# Mutating a nanobody against a RelE/ParE family toxin

A helix, a neighbouring strand and nearby loops form the surface that this nanobody covers on its target, a RelE/ParE family toxin of a type II toxin-antitoxin system from Pseudomonadota. Every structure here, and every gain, loss or tie, is computed rather than measured.

Target sequence: MPSVIVTQSARADLVRLREFLLEHSTQAANRFGRTLADVLDALAVNPRLGRPVESVVGLHRLVIPFGAAGYVLHYRYITDADGLFVLTIRHSREQGD

Starting nanobody: EVQLVESGGGLVQAGGSLRLSCAASGFTISDETTYWYRQAPGKEREWVAAIIKPRLIYYADSVKGRFTISRDNSKNTVYLQMNSLKPEDTAVYYCNVHVRRSPYTSYDYWGQGTQVTVSS

The predicted pose of the binder on its target:
């Protein structure tokens, strides 16, 4: 089972997303945290849940439905190092995803 | 004792449908993430679908649009509805639940598998 590493960039994304959610609903912010934790646990078991992004080796994209919208998680899975690196987490409207 | 038992496999012609069941005992299946895998003779086991608690669902590209994973909490059972079956879907299908109890303790439960054979 790979180590799941949340990079500094992804942590910065999480801070922004959490702060935005808290401004609208504490309950939504808490649900996002639980949802993300469950997704990361599932990725540790199966790094192939996300779709490969063919232009970059090991890069994967995973959509996380959440309410009427969702979040897009980009991560890199490095088989030789048995590591999964969470790179960014963006709201779907931030990139049109 | 924790057990997972797959059923519903069989022989079907291409274009047909089957519904697989993964019946769980000894734990509540809705508390965990359930995975379906398949393994064809001479090939490595490949992931097919997952249902992440409480209801996030993901599919391998090769089955997306044809297979549907679902869960019936009252029966403690996860299903895989397989439509538009192709000979390439021929494999033994396994359900799997991976339970993490702590950062250092996890358990990996597998069923015995159910054979699906799709004739051309």
């Amino acid at each position: 089972m790979p180590s799941v590493i949340v990079t500094q960039s992804a942590r910065a994304d999480l801070v922004r997303l959490r702060e935005f959610l808290l401004e609208h609903s504490t309950q939504a912010a808490n649900r996002f945290g639980r949802t993300l934790a469950d997704v990361l646990d599932a990725l540790a078991v199966n790094p192939r849940l996300g779709r490969p992004v063919e232009s970059v080796v090991g890069l994967h994209r995973l959509v996380i439905p959440f309410g009427a919208a969702g979040y897009v998680l980009h991560y890199r899975y490095i088989t030789d190092a048995d590591g999964l690196f969470v790179l960014t987490i963006r709201h779907s409207r931030e990139q049109g995803d | 004792e924790v057990q997972l038992v797959e059923s519903g496999g069989g022989l079907v012609q291409a274009g047909g449908s089957l519904r697989l069941s993964c019946a769980a005992s000894g734990f509540t299946i809705s508390d965990e993430t359930t995975y379906w895998y398949r393994q064809a003779p001479g090939k490595e086991r490949e992931w097919v679908a997952a249902i992440i608690k409480p209801r996030l669902i993901y599919y391998a590209d090769s089955v997306k649009g044809r297979f549907t994973i679902s869960r019936d909490n009252s029966k403690n059972t996860v299903y895989l509805q397989m439509n538009s079956l192709k000979p390439e879907d021929t494999a033994v299908y396994y359900c799997n639940v991976h339970v993490r109890r702590s950062p250092y303790t996890s358990y990996d439960y597998w069923g015995q598998g159910t054979q699906v054979t799709v004739s051309s």

Residues are numbered sequentially along each chain, without an antibody numbering scheme. All mutations are in the nanobody, and each step is compared with the best design so far.

## Step 1: Y58L

What happens when leucine replaces this CDR2 tyrosine?

Result: The variant is predicted to bind worse and is dropped. Tyrosine rests on target L62 and hydrogen-bonds to the backbone of target V63. Leucine keeps L62 and reaches target L49, but loses the bond, which probably matters more than the added packing.

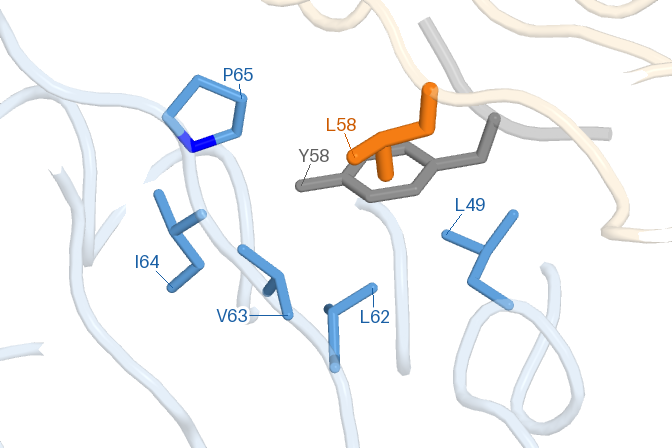
Y58L near target L49, L62 and V63, with the old side chain gray, the new one orange and target residues blue. The close-ups each come from a single predicted structure, whose polar contacts are dashed; the discussion ignores those that don't recur across predictions.

## Step 2: R101K

Does it matter which positive residue occupies this CDR3 position?

Result: The swap is predicted to be harmless, with no gain, so arginine stays. Neither side chain makes a lasting contact with the target.

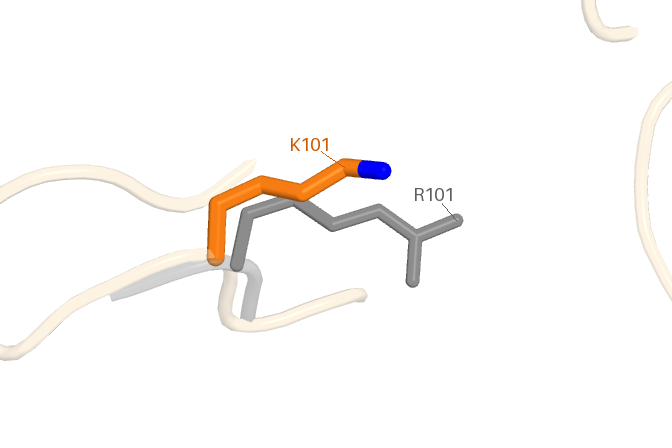
R101K, with no target residue near enough to draw.

## Step 3: Y35M, I52W and Y58T

How does the design respond to these mutations in CDR1 and CDR2?

Result: The trio is predicted to be very damaging and is discarded. No reliable binding arrangement emerges. The two tyrosines had hydrogen-bonded to the target backbone at A42 and V63, while nanobody I52 lay against target D38 and A42. Lost bonds or crowding by tryptophan could be responsible.

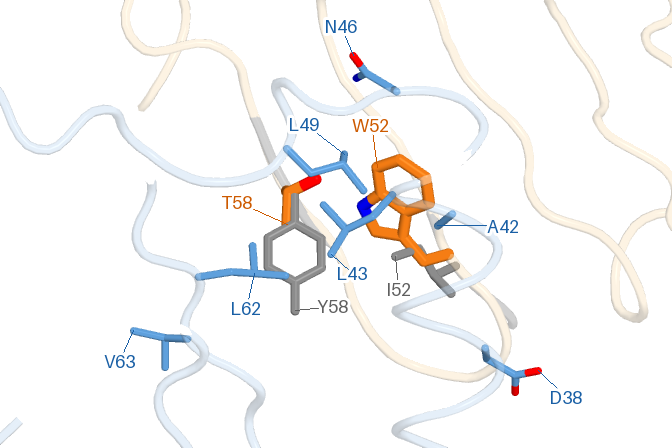
I52W and Y58T laid onto the earlier pose, near target D38, A42, L62 and V63.

## Step 4: T33N, K53G and H98R

What follows from one mutation in each CDR?

Result: The predicted effect is positive, and this becomes the best design so far. At position 33, threonine only grazed target A42, whereas asparagine hydrogen-bonds to the backbone of target D38. Glycine gives up most of lysine's contact with D38. R98 keeps histidine's packing on target M1 and V45 and adds a salt bridge to target D41.

Elsewhere, nanobody I52, Y58 and R100 gain contacts with target V39, L49 and A37 respectively, while nanobody Y35 loses its backbone bond and its contact with target N46. The new polar pairings plausibly help, but no single mutation can take the credit.

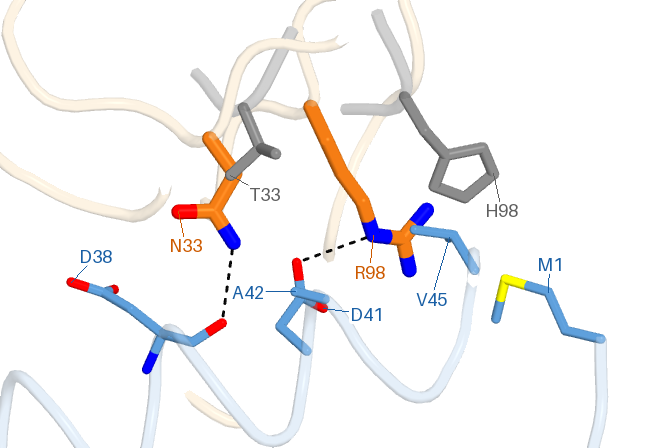
H98R and T33N near target M1, D38, D41 and V45.

## Step 5: E32Y

What if an aromatic ring replaces this CDR1 glutamate?

Result: The variant is far inferior by the score and is set aside. It has no dependable pose. Glutamate had no stable contact with the target, so the contacts do not explain this.

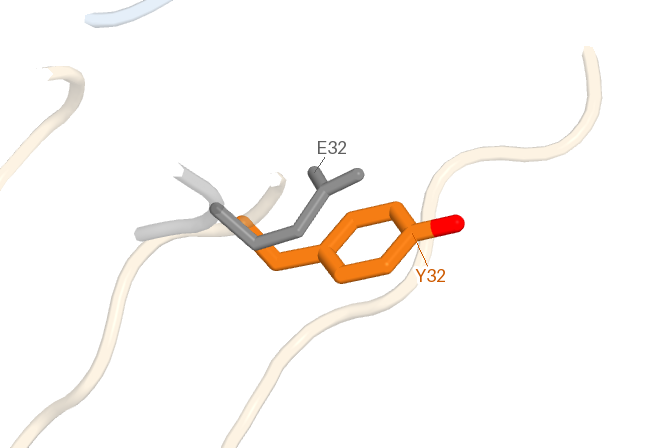
E32Y, with no target residue within drawing range.

## Step 6: Y35H, L56Y and Y58V

How does the interface respond when two tyrosines leave and another arrives?

Result: The predicted effect is strongly negative, so none is kept. The complex cannot be modelled with confidence. The mutations alter the residues covering target A42 and V45, P65, and L49 and L62, and remove the tyrosine bonded to target V63. Their separate effects are unknown.

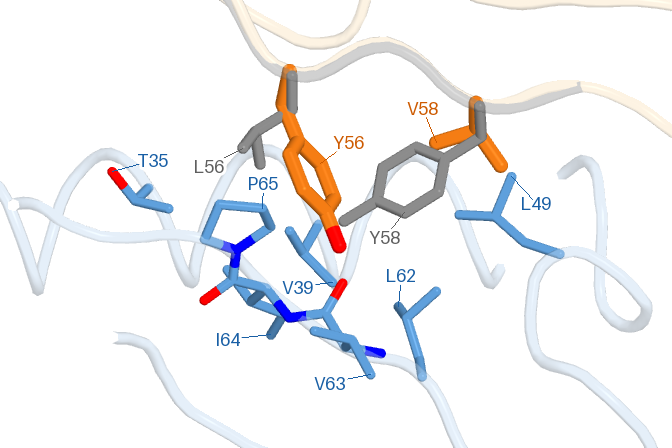
L56Y and Y58V laid onto the earlier pose, near target L49, L62, V63 and P65.

## Step 7: N33R, I52K and R98E

What do three charge changes facing the helix do?

Result: Together they are predicted to be very harmful and are rejected. Again the pose is uncertain. Glutamate could be repelled by target D41, arginine's former partner, and lysine may suit target V39 and A42 poorly. The asparagine bonded to target D38 also goes. Any of these could contribute.

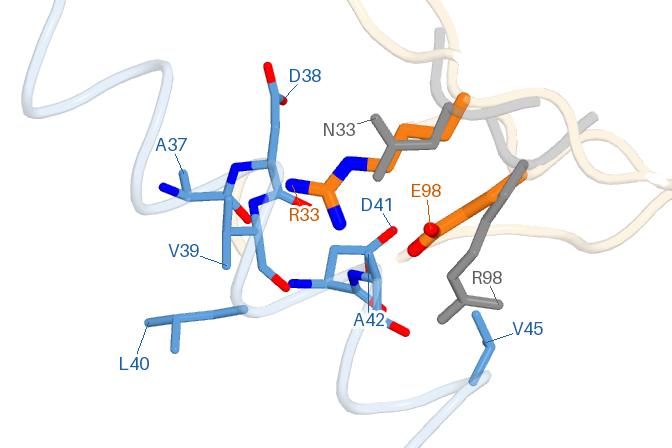
R98E and N33R laid onto the earlier pose, near target D38, D41 and V45.

## Step 8: Y35N

How does a small amide compare with this CDR1 ring?

Result: Asparagine is predicted to bind worse, so tyrosine remains. The ring covers target A42 and V45, whereas asparagine merely brushes V45. Nanobody Y37 gains a hydrogen bond to the backbone of V45, but this apparently cannot replace the lost packing.

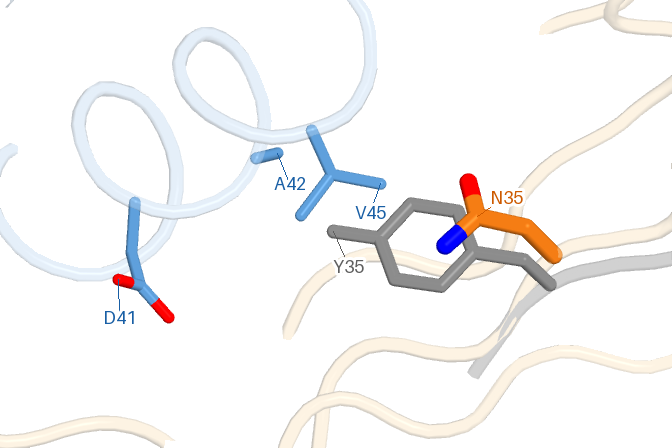
Y35N near target D41, A42 and V45.

## Step 9: I52V

What is the effect of trimming one carbon from this CDR2 residue?

Result: Valine is predicted to be tolerated without advantage, and isoleucine stays. Both sit against target D38, V39 and A42, suggesting that either branched hydrophobic side chain fills the space.

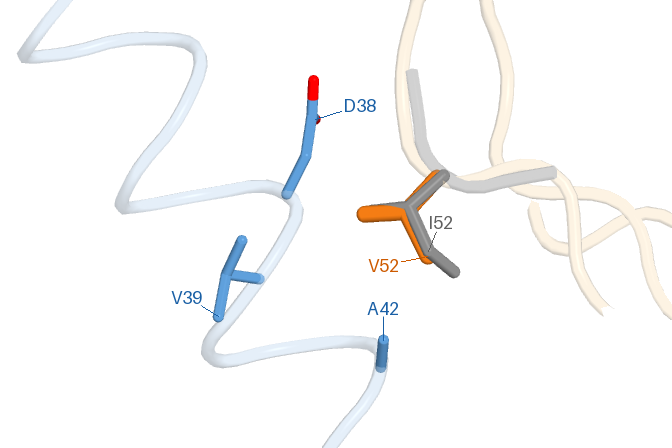
I52V near target D38, V39 and A42.

## Step 10: N33R

What does arginine at this CDR1 position do by itself?

Result: It is predicted to be highly damaging and is dropped. Arginine leans on target D38 and forms a salt bridge with target D41, but loses asparagine's backbone bond. Nanobody Y35, R98 and R100 also lose packing on target V45, M1 and A37 respectively. The long side chain seems to unsettle its neighbours, and it might alone account for step 7.

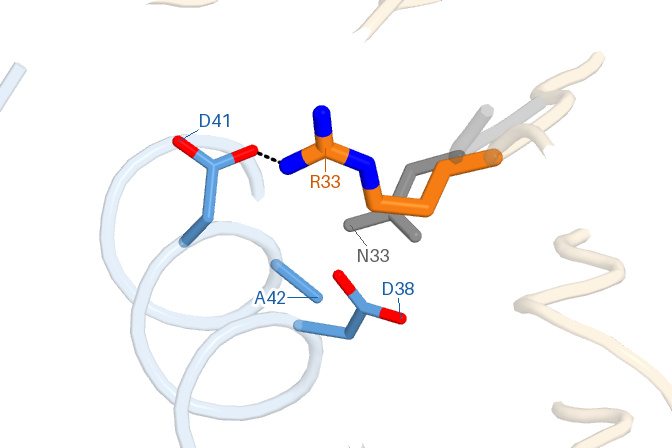
N33R near target D38, D41 and A42.

## Step 11: L56I

Does the branching of this CDR2 side chain matter?

Result: Isoleucine is predicted to be advantageous and joins the best design so far. Both isomers rest on target P65, so the contacts leave the gain unexplained. Branching nearer the backbone may give a better fit or a steadier loop.

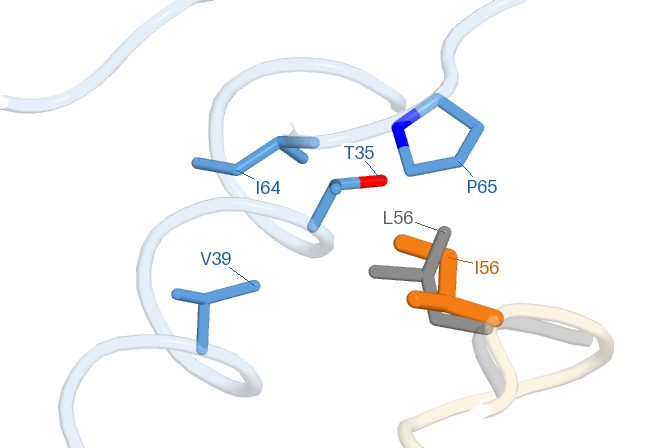
L56I near target V39, I64 and P65.

## Step 12: N33Q, Y35D and S106D

What happens with a longer amide and two new aspartates?

Result: The variant is predicted to bind far worse and is not retained. No trustworthy pose is found. Serine in CDR3 had hydrogen-bonded to target D41, which could repel an aspartate. Losing the ring over target A42 and V45, or lengthening the amide bonded to target D38, may also contribute.

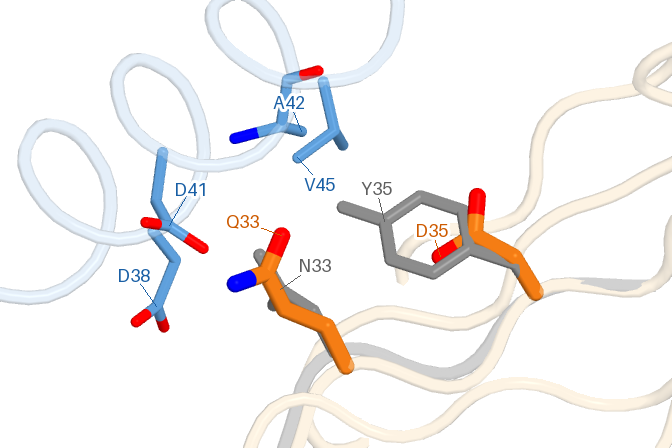
N33Q and Y35D laid onto the earlier pose, near target D38, D41, A42 and V45.

## Step 13: R101K

How does this CDR3 swap fare in the current design?

Result: The predicted effect is neutral, and arginine is kept. As before, neither residue engages the target consistently.

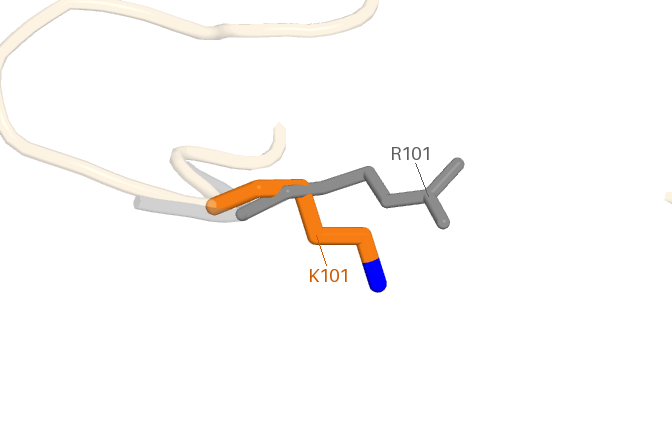
R101K, with no target residue close enough to show.

## Step 14: D31G

What comes of removing this acidic CDR1 side chain?

Result: The design is about level by the score, so aspartate remains. It has no regular partner on the target, and glycine only skims target D38.

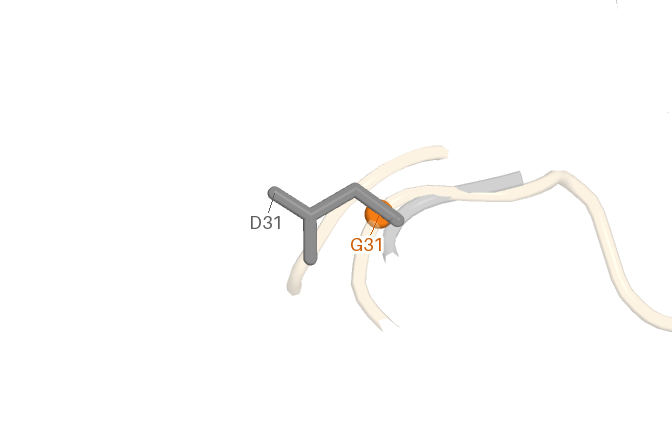
D31G, with no target residue near enough to appear.

## Step 15: Y104T

What if threonine replaces this CDR3 tyrosine?

Result: The mutation is predicted to make little difference and is not adopted. Neither residue holds a contact with the target, which probably explains the tie.

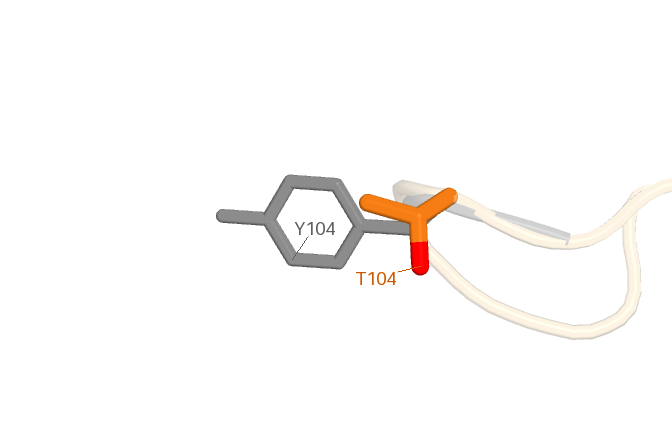
Y104T, with no target residue in drawing range.

## Step 16: Y58L

How does leucine at 58 behave alongside the mutations carried forward?

Result: The predicted effect is strongly negative, and tyrosine stays. Both residues now cover target L49 and L62, so leucine adds no packing partner and still loses the bond to target V63. That may explain why the loss exceeds that in step 1.

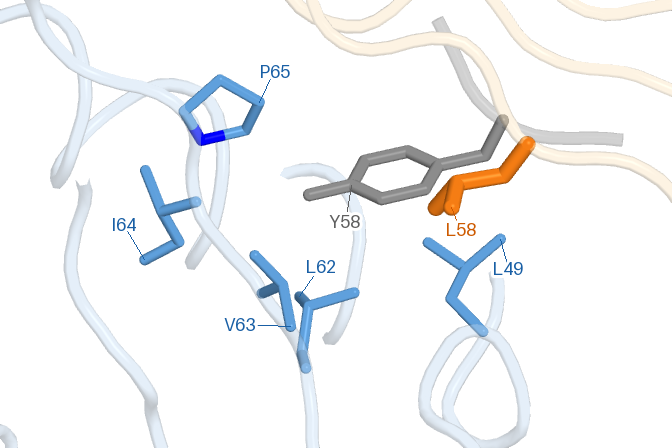
Y58L near target L49, L62 and V63.

## What this target wants

The best design overall carries T33N, K53G, L56I and H98R. It is far superior to the start by the score, and its interface is modelled with confidence.

Final nanobody: EVQLVESGGGLVQAGGSLRLSCAASGFTISDENTYWYRQAPGKEREWVAAIIGPRIIYYADSVKGRFTISRDNSKNTVYLQMNSLKPEDTAVYYCNVRVRRSPYTSYDYWGQGTQVTVSS

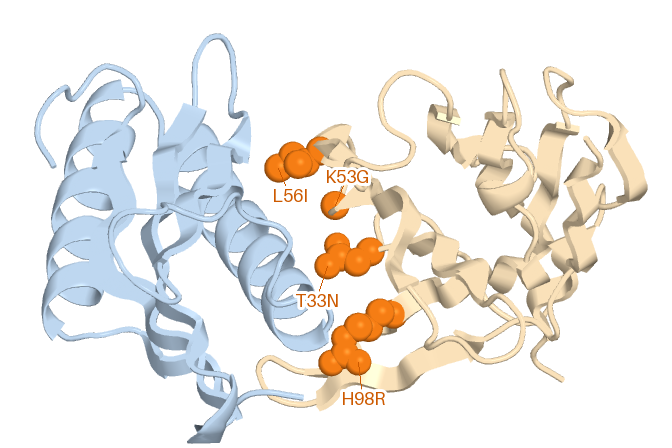
The final complex, with the target pale blue, the nanobody pale orange and mutated side chains as orange spheres.

The predictions favor hydrophobic cover across the helix and strand. On the nanobody, that means tyrosine at 35 over target A42 and V45, isoleucine or valine at 52 over target V39, and isoleucine at 56 on target P65. Framework W47, never varied, covers target N46 and L49.

They also favor hydrogen bonds to the target backbone, from nanobody N33 to D38 and from nanobody Y58 to V63. In CDR3, R98 and S106 pair with target D41, and R100 with target D38, although none of these three is tested alone.

The mutations to avoid are leucine at 58, asparagine at 35, tyrosine at 32 and, despite its salt bridge, arginine at 33. New acidic residues facing target D41 look risky, though they appear only in combinations. Nanobody positions 31, 101 and 104 are predicted to tolerate the substitutions tried.